# Supplementary Note: Single-residue variants of a nanobody against a Paracoccus VapC family toxin

The target was a type II toxin-antitoxin system VapC family toxin from unclassified Paracoccus; the sequence shown may be one domain of it.

Target sequence: MTPVLVDSDILIDIATDHPRCGKAAAAALLSAGQGARLIVNPLILAELSLALGRIEALEAVLPGDLFRREALPWPAAFLAGRALRAGTARDGRAGLVDLCIGAHAAVRGYRLLTRQPWRYRAAFPRLGLLHP

Starting nanobody: QVQLVETGGGLVQPGGSLKLSCAASGSSISSILLGWYRQAPGKQRELVATMVGSSSFYSEDSVKGRFTISRDNAKNTVYLQMNSLKPEDTAVYYCNALGFRSGSQSYWGQGTQVTVSS

This is the structural model for those sequences.
């Protein structure tokens, strides 16, 4: 079972009950969780905190037994910096935080569940991407 | 060990209502993810509804507006209120739980039969 790192856009769509995207995000999360460990990291938490103003709302979408919370691996931070430096040829949609999330999945050999797989494809061409 | 027990199924006429319950034991429903699925004869099991945090999600527009998922953390129970039932809602309804501390596991209840027939 290859674990799945869950990008913040999935969790935000669910937590905000996004009218177009929330249903698909919830279904994708449920499907991934049937076969694999679900992973989040502190950068995903940080992005959630931008969208959710209260810790209780954030904790509600991160039930304590659903997700394994992992630190960002040191090699992933290095890889993200290298990817950012090389990224001027991309359309500018991926910042350092996104690259750290993608690099975390790449370094650990995880798949990444995201609504926006195109953000990761150029920097991480071998990364397994799942989308709603 | 975690167990899920569905109740509330039965025979009902079209237009009728049923309320399904999924009682969980061995883990708190606030720490896991619960969903309702259904399986009609000859078909694959499909998602009906799930609740993540305070948000409710329904698999199809025809279910949305007729079915309501809710929870009672004090009773460790998740509910599915089904109104305006139609013959195509006939199925075995299952509760599913994800996310137990000893590792990710998916647990299913035994199912409860819902039959909508005139």
């Amino acid at each position: 079972m290859t674990p799945v790192l869950v990008d913040s856009d999935i969790l935000i769509d669910i937590a905000t009950d996004h009218p177009r995207c929330g249903k698909a995000a919830a279904a994708a999360l449920l499907s991934a969780g049937q076969g694999a460990r679900l992973i989040v990291n502190p950068l995903i938490l940080a992005e959630l905190s931008l969208a959710l103003g209260r810790i209780e709302a954030l904790e509600a979408v991160l039930p304590g037994d659903l997700f394994r919370r992992e630190a960002l691996p040191w090699p992933a931070a290095f890889l993200a910096g290298r990817a950012l430096r090389a990224g001027t040829a991309r359309d500018g949609r991926a910042g350092l935080v996104d690259l750290c999330i993608g690099a975390h999945a790449a370094v650990r050999g995880y798949r990444l569940l995201t609504r926006q797989p195109w953000r990761y494809r150029a920097a991480f061409p071998r990364l397994g991407l799942l989308h709603p | 060990q975690v167990q899920l027990v569905e109740t509330g199924g039965g025979l009902v006429q079209p237009g009728g209502s049923l309320k399904l319950s999924c009682a969980a034991s061995g883990s708190s429903i606030s720490s896991i993810l619960l969903g309702w699925y259904r399986q009609a004869p000859g078909k694959q099991r499909e998602l009906v509804a799930t609740m993540v945090g305070s948000s409710s999600f329904y698999s199809e527009d025809s279910v949305k507006g007729r079915f309501t998922i809710s929870r009672d953390n004090a009773k460790n129970t998740v509910y599915l209120q089904m109104n305006s039932l139609k013959p195509e809602d006939t199925a075995v309804y299952y509760c599913n739980a994800l996310g137990f501390r000893s590792g990710s596991q998916s647990y299913w209840g035994q199912g409860t039969q819902v039959t909508v027939s005139s």

Residues are numbered sequentially along each chain as shown. The structures described here were computed, and so were the verdicts on binding, which rest on predicted interface quality and not on measured affinity.

## CDR2: position 57

The first variant carried the mutation Phe57Tyr in the starting nanobody, which served as the first template. Phe57 lies in CDR2, where its ring packed against Ile14, Gly22, Lys23 and Ala26 of the target's helices. As for Phe57Tyr, the binder was predicted to end up binding much worse, and the template was kept. The model gave no trustworthy placement for the variant, so no contacts could be assigned to Tyr57. The likely reason is that the added hydroxyl put a polar group into a site that had held a purely nonpolar ring.

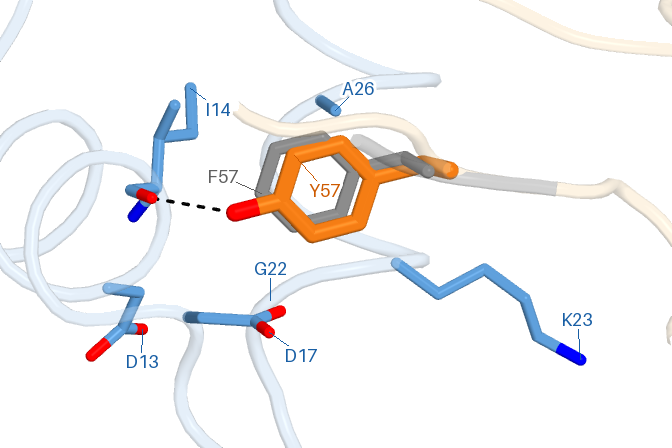
Close-up of Phe57Tyr, with the old side chain in gray, the new one in orange and target residues, including Ile14, Gly22, Lys23 and Ala26, in blue. Only one of the repeated predictions is pictured each time, with dashes for its possible hydrogen bonds; a bond that most other predictions lack is treated as absent in the text.

The next variant tested Phe57Trp at the same position, again in the starting nanobody. The residue being replaced was the same phenylalanine, in contact with Ile14, Gly22, Lys23 and Ala26. Entry for the Phe57Trp variant, as predicted: a severely impaired binder. The template did not change. Once more the computed complex was too uncertain to show what the new side chain touched. Tryptophan is nonpolar over most of its surface but considerably larger than phenylalanine, so the site may simply have lacked room for it.

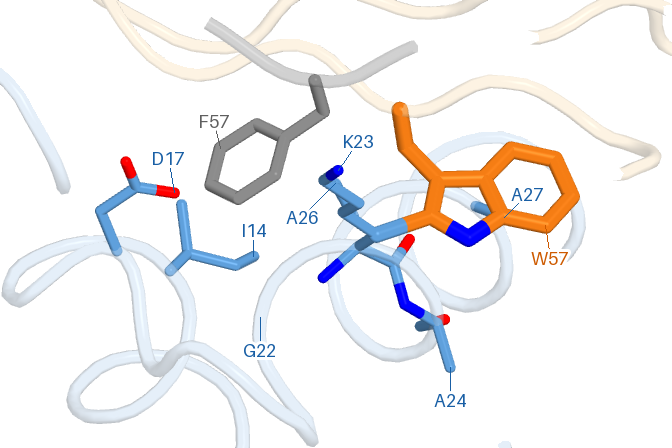
Close-up of Phe57Trp, with the target's Ile14, Gly22, Lys23 and Ala26 among the residues drawn.

## CDR1 and CDR3: positions 32 and 100

Ile32Ser moved the test to CDR1. In the template, Ile32 sat at the margin of the interface, making only slight contact with the target's Pro63 and Asp65. The Ile32Ser variant was expected to bind the target far less tightly than the template, which therefore stayed in place. No reliable pose was obtained for Ser32. The mutation exchanged a bulky nonpolar side chain for a small polar one, but the slight contacts of Ile32 do not explain so large a predicted loss.

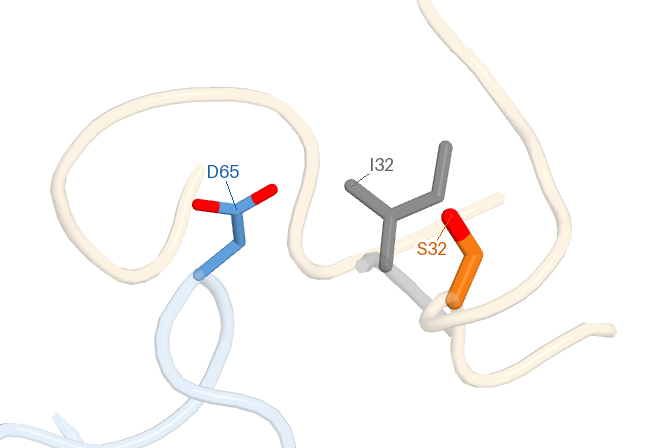
Close-up of Ile32Ser, with the target's Asp65 drawn.

Phe100Tyr changed an aromatic residue of CDR3. Phe100 had made only marginal contact with the target's Asp65. In the prediction, the Phe100Tyr change seemed to do nothing: the variant came out about level with the template and was not carried forward. Its pose, however, was clear. Tyr100 packed against Arg37, Asp65, Leu66, Phe67 and Arg68, and its backbone formed a hydrogen bond with the backbone of Asp65. Tyrosine keeps the aromatic ring and adds a polar hydroxyl, which plausibly suits a surface of mixed charged and nonpolar residues. Why these extra contacts brought no predicted gain is not evident from the model.

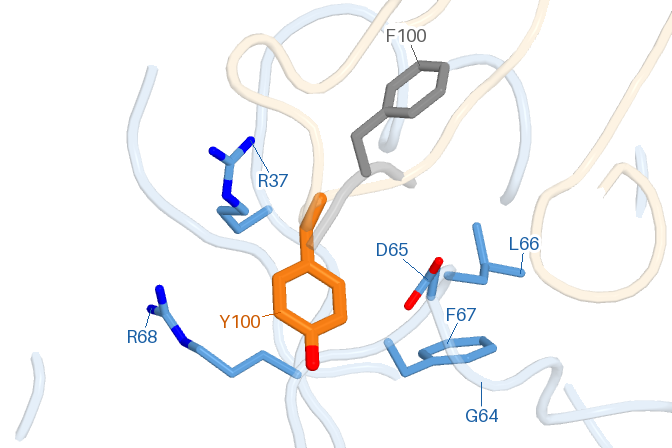
Close-up of Phe100Tyr, with the old binder laid onto the new pose and the target's Arg37, Asp65, Leu66, Phe67 and Arg68 among the residues drawn.

## CDR2: positions 58 and 50

In the next variant, Tyr58Leu replaced the CDR2 residue beside Phe57. Tyr58 had only grazed the target's Lys23. Tyr58Leu on the binder: predicted binding far down versus the template. The template, still the starting nanobody, was retained. The variant's interface could not be modelled with confidence, and Leu58 has no contacts to report. The mutation removed both an aromatic ring and a hydroxyl, yet the light contact with Lys23 offers little to account for the size of the effect.

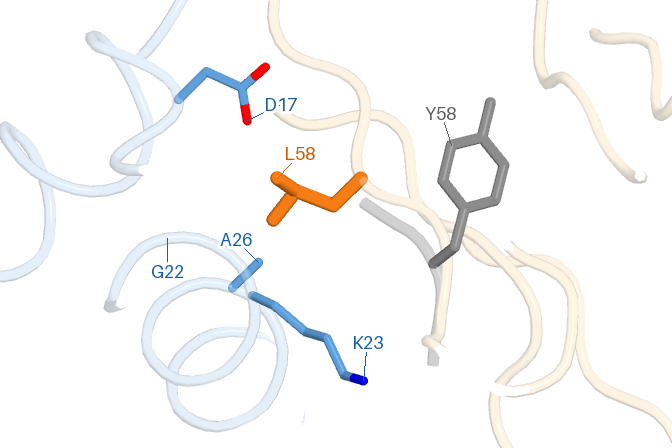
Close-up of Tyr58Leu, with the variant laid onto the earlier design's pose and the target's Asp17, Gly22, Lys23 and Ala26 drawn.

Thr50Asp was made at the start of CDR2. Thr50 had packed against Leu30, a nonpolar residue on one of the target's helices. As for Thr50Asp, the binder was predicted to end up binding much worse, so the mutation was dropped. The computed pose was not dependable enough to locate Asp50 against the target. Here the chemistry offers a simple inference: a negatively charged side chain is a poor partner for leucine, and burying it there would be costly.

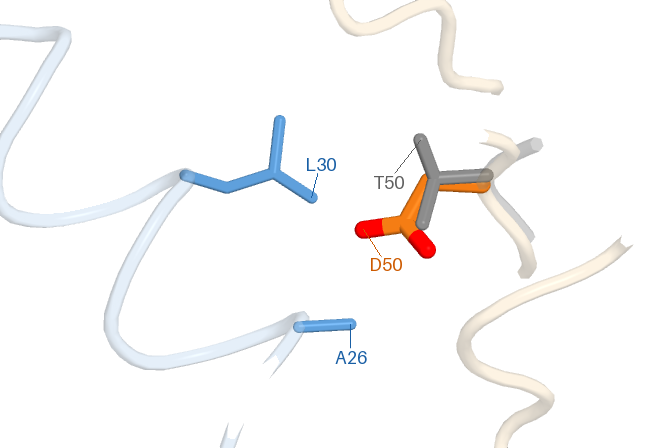
Close-up of Thr50Asp, with the variant laid onto the earlier design's pose and the target's Ala26 and Leu30 drawn.

## CDR3: positions 96 and 99

Asn96Ser shortened a polar side chain in CDR3. Asn96 had formed a hydrogen bond to Gln34 of the target. Entry for the Asn96Ser variant, as predicted: a severely impaired binder. The template remained as it was. Without a credible pose, it could not be seen whether Ser96 kept any contact with Gln34. Serine can also form hydrogen bonds, but it is shorter than asparagine and lacks the amide group, so it may have been unable to replace the original interaction.

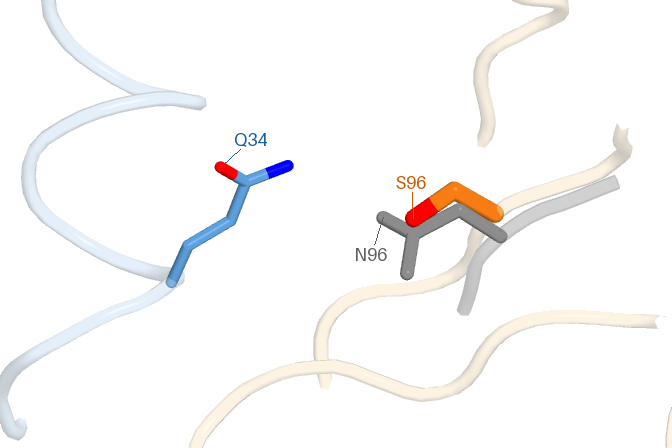
Close-up of Asn96Ser, with the target's Gln34 drawn.

Gly99Glu introduced a large acidic side chain further along CDR3. Gly99 had lain near the target's Asp65 and Leu66, making little contact with either. The Gly99Glu variant was expected to bind the target far less tightly than the template, which was kept. The position of Glu99 at the interface was left unresolved. A plausible reason is charge: glutamate and Asp65 are both acidic, and bringing them close together would be expected to cause repulsion.

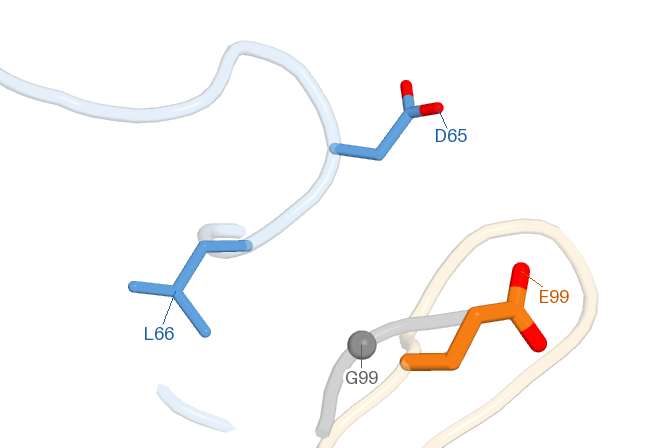
Close-up of Gly99Glu, with the target's Asp65 and Leu66 drawn.

## CDR2 and CDR1: positions 59 and 31

Ser59Arg exchanged a small CDR2 residue for a long, positively charged one. Ser59 had contributed through its backbone, which formed a hydrogen bond to Lys23 of the target. By prediction, the Ser59Arg change seemed to hurt badly, and the template was left unaltered. No firm pose emerged, so the fate of the backbone hydrogen bond is unknown. Arginine and Lys23 carry the same positive charge, and repulsion between them may have contributed.

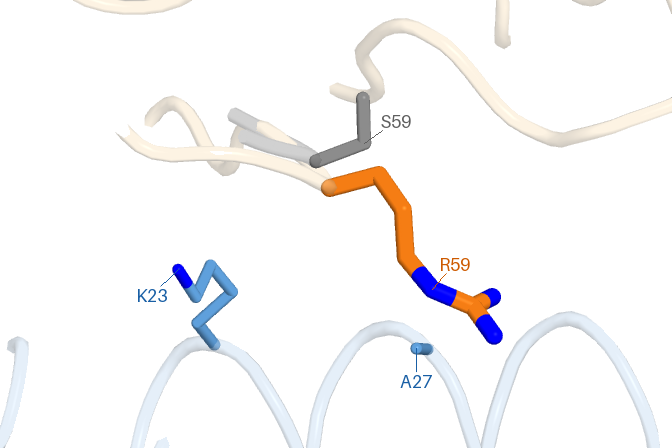
Close-up of Ser59Arg, with the target's Lys23 and Ala27 drawn.

Ser31Leu placed a larger, nonpolar side chain in CDR1. Ser31 had packed against the target's Asp65, and the two residues were also joined by a hydrogen bond between their backbones. Ser31Leu on the binder: predicted binding far down versus the template, which was again retained. The model did not commit to a binding arrangement for Leu31. A likely reason is that a greasy, bulkier side chain was a poor match for the charged Asp65 at such close quarters.

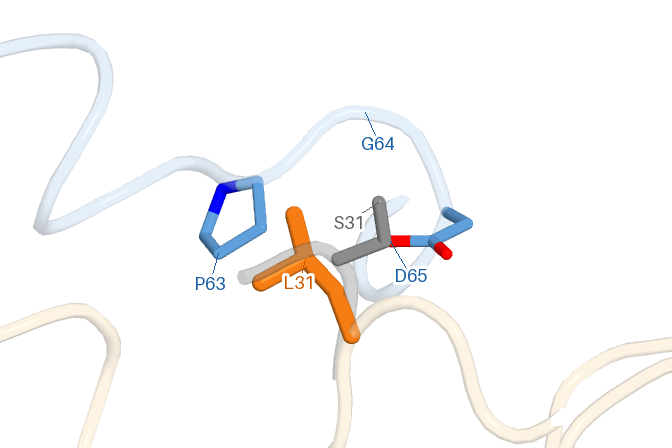
Close-up of Ser31Leu, with the target's Pro63, Gly64 and Asp65 drawn.

## CDR2: positions 53 and 55

Gly53Asn gave a side chain to a CDR2 residue that had none. The backbone of Gly53 had formed a hydrogen bond with the backbone of Ala60 in the target. As for Gly53Asn, the binder was predicted to end up binding much worse, and the mutation was not carried forward. The new complex was too poorly defined to show whether that hydrogen bond survived. Asparagine is bulkier than glycine and usually leaves the backbone less flexible, so either property might have disturbed the loop.

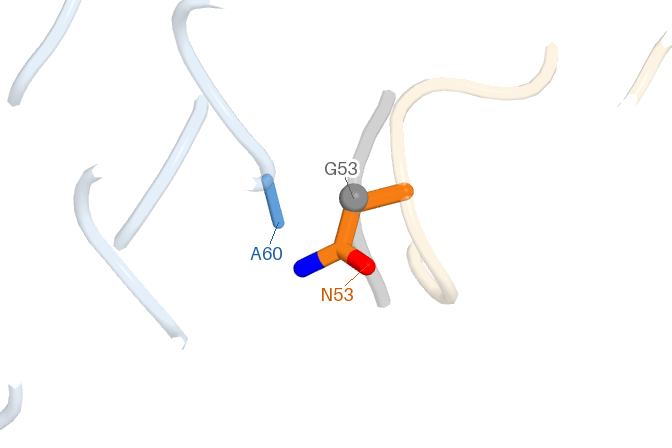
Close-up of Gly53Asn, with the target's Ala60 drawn.

Ser55Phe put an aromatic ring at another CDR2 position. The side chain of Ser55 had formed a hydrogen bond to the backbone of Ile14. Entry for the Ser55Phe variant, as predicted: a severely impaired binder. The starting nanobody therefore continued as the template. Contacts for Phe55 could not be read from the uncertain model. Phenylalanine has no polar group in its side chain with which to make the serine's hydrogen bond, and it is also much larger.

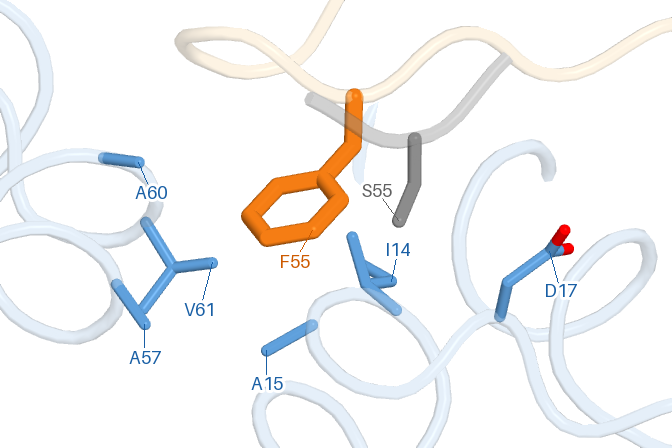
Close-up of Ser55Phe, with the target's Ile14, Ala15, Asp17, Ala60 and Val61 among the residues drawn.

## CDR3: positions 100 and 103

Phe100Leu returned to position 100 of CDR3, in the same template as the earlier tyrosine variant. Phe100 had made only a marginal contact with Asp65 there. The Phe100Leu variant was expected to bind the target far less tightly than the template, so Phe100 was kept. No pose was convincing enough to describe Leu100. Leucine is nonpolar, as phenylalanine is, but has no ring. Since tyrosine had been tolerated at this position, the aromatic ring may be the feature that mattered.

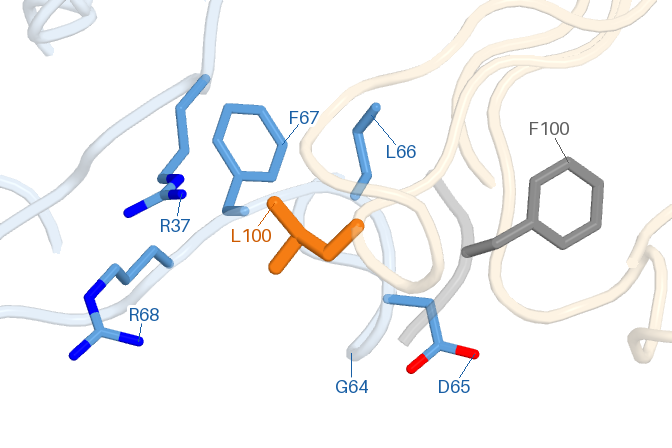
Close-up of Phe100Leu, with the target's Arg37, Asp65, Leu66, Phe67 and Arg68 among the residues drawn.

Gly103Asp added an acidic side chain near the end of CDR3. Gly103 had come close to Arg37 of the target while hardly contacting it. In the prediction, the Gly103Asp change seemed to hurt badly, and the template stood. How Asp103 would have met the target remained unclear. An acidic residue near an arginine might have been expected to help through opposite charge, so the contacts do not explain this result.

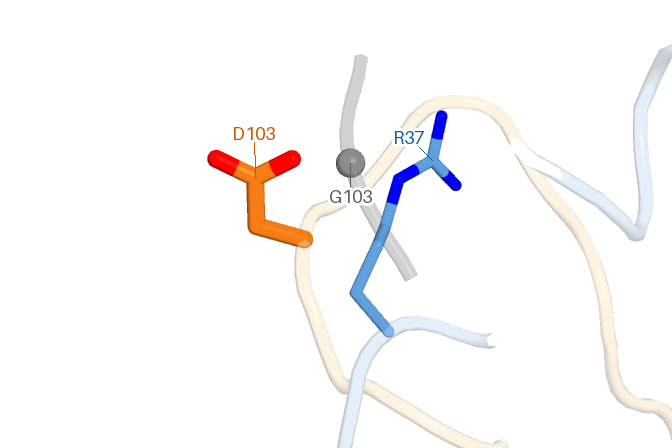
Close-up of Gly103Asp, with the target's Arg37 drawn.

## CDR2: positions 55 and 59 again

Ser55Arg tested a long, charged side chain where Ser55 had formed its side-chain hydrogen bond to the backbone of Ile14. Ser55Arg on the binder: predicted binding far down versus the template, which was unchanged. The prediction supplied no usable position for Arg55. Arginine can form hydrogen bonds, so a missing polar group is not a sufficient explanation. Size is the simpler one, as both arginine and the phenylalanine tried earlier are far larger than serine.

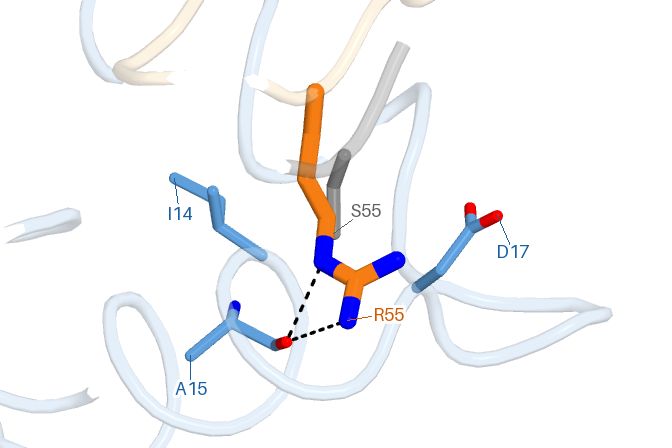
Close-up of Ser55Arg, with the target's Ile14, Ala15 and Asp17 drawn.

Ser59Ala removed only the hydroxyl at position 59, where the backbone of Ser59 had formed the hydrogen bond to Lys23. As for Ser59Ala, the binder was predicted to end up binding much worse, and serine was retained. The interface was again modelled without confidence. Alanine is small and uncharged, so the repulsion suggested for arginine cannot apply here. Because the recorded hydrogen bond came from the backbone, which alanine also has, the contacts leave this loss unexplained.

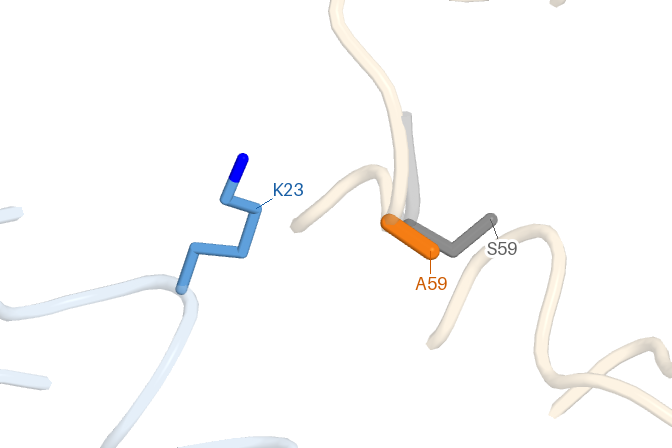
Close-up of Ser59Ala, with the target's Lys23 drawn.

## CDR3: positions 101 and 100

Arg101His altered the CDR3 residue that had faced Asp65 most directly. Arg101 had packed against Asp65 and formed a salt bridge with it. Entry for the Arg101His variant, as predicted: an improved binder, by a plain margin. It became the new template. His101 still packed against Asp65, but the salt bridge was gone. Elsewhere, Leu47 gained packing on Ala27, and Phe100 on Asp65 and Phe67, while the backbone hydrogen bond between Gly53 and Ala60 was lost. Histidine is shorter than arginine, which may have let the neighboring CDR3 residues settle closer to the target.

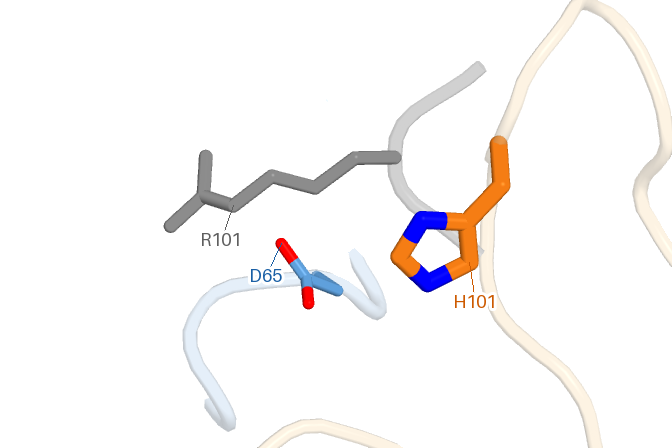
Close-up of Arg101His, with the target's Asp65 drawn.

Phe100Tyr was then made in the template carrying His101. In this setting Phe100 had packed against Asp65, Leu66, Phe67 and Arg68, with a backbone-to-backbone hydrogen bond to Asp65. The Phe100Tyr variant was expected to bind the target more tightly than the template, again by a plain margin, and it replaced that template. Tyr100 kept the backbone hydrogen bond and now packed against Arg37, while the side chain of Gln105 gained a hydrogen bond to the backbone of Ala36. The tyrosine hydroxyl may suit the polar surroundings of Arg37, though the same mutation had brought no predicted gain beside Arg101.

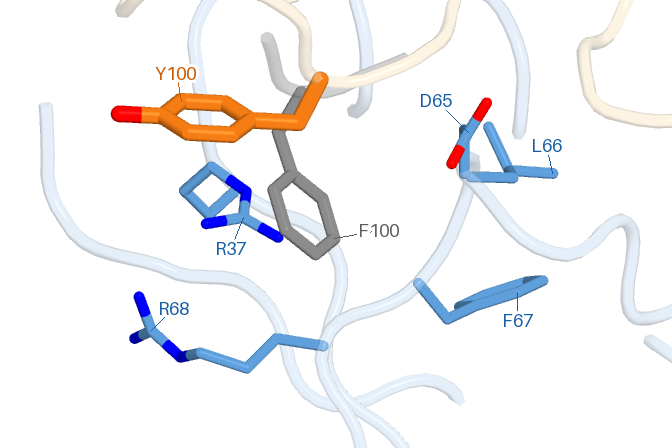
Close-up of Phe100Tyr in the template carrying His101, with the target's Arg37, Asp65, Leu66, Phe67 and Arg68 drawn.

## The final nanobody

The best design overall carried Arg101His and Phe100Tyr, and its predicted advantage over the starting nanobody was large.

Final nanobody: QVQLVETGGGLVQPGGSLKLSCAASGSSISSILLGWYRQAPGKQRELVATMVGSSSFYSEDSVKGRFTISRDNAKNTVYLQMNSLKPEDTAVYYCNALGYHSGSQSYWGQGTQVTVSS

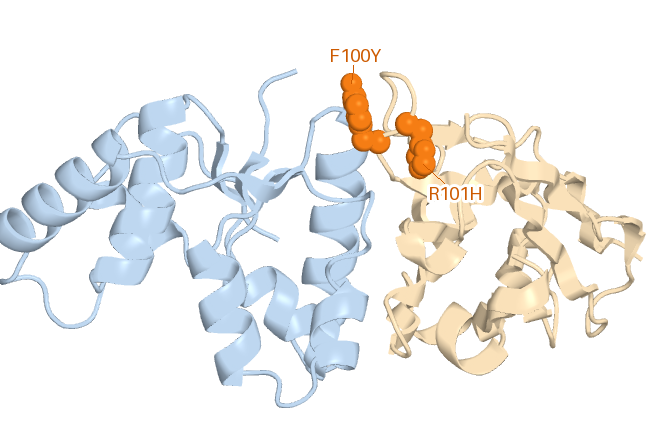
The whole final complex, with the target in pale blue, the binder in pale orange and the side chains that differ from the start, Tyr100 and His101, as orange spheres.

## What this target wants from a binder

The predictions favored a nonpolar core flanked by precise polar contacts. In CDR2, position 57 wanted phenylalanine itself, set against Ile14, Gly22, Lys23 and Ala26; neither a hydroxyl nor a larger ring was tolerated. Leu33, Leu47, Val52 and Leu98 supplied further nonpolar contact, mostly around Leu30, though none of them was varied. Thr50 also faced Leu30, where an acidic side chain is best avoided.

Among the polar positions, Asn96 was favored for its hydrogen bond to Gln34, and serine did not replace it. Position 55 favored a small side chain over phenylalanine or arginine. Serine was preferred at position 59 for reasons the contacts do not reveal. Gly53, Gly99 and Gly103 were each better left as glycine than given the one polar or acidic substitute tried.

Around Asp65, the predictions favored a small residue at position 31, an aromatic one at position 100, and histidine over arginine at position 101. Tyrosine at position 100 was predicted to help only once His101 was present, so its benefit may depend on that neighbor. A salt bridge to Asp65 was not required, and added acidic or bulky nonpolar groups nearby are best avoided.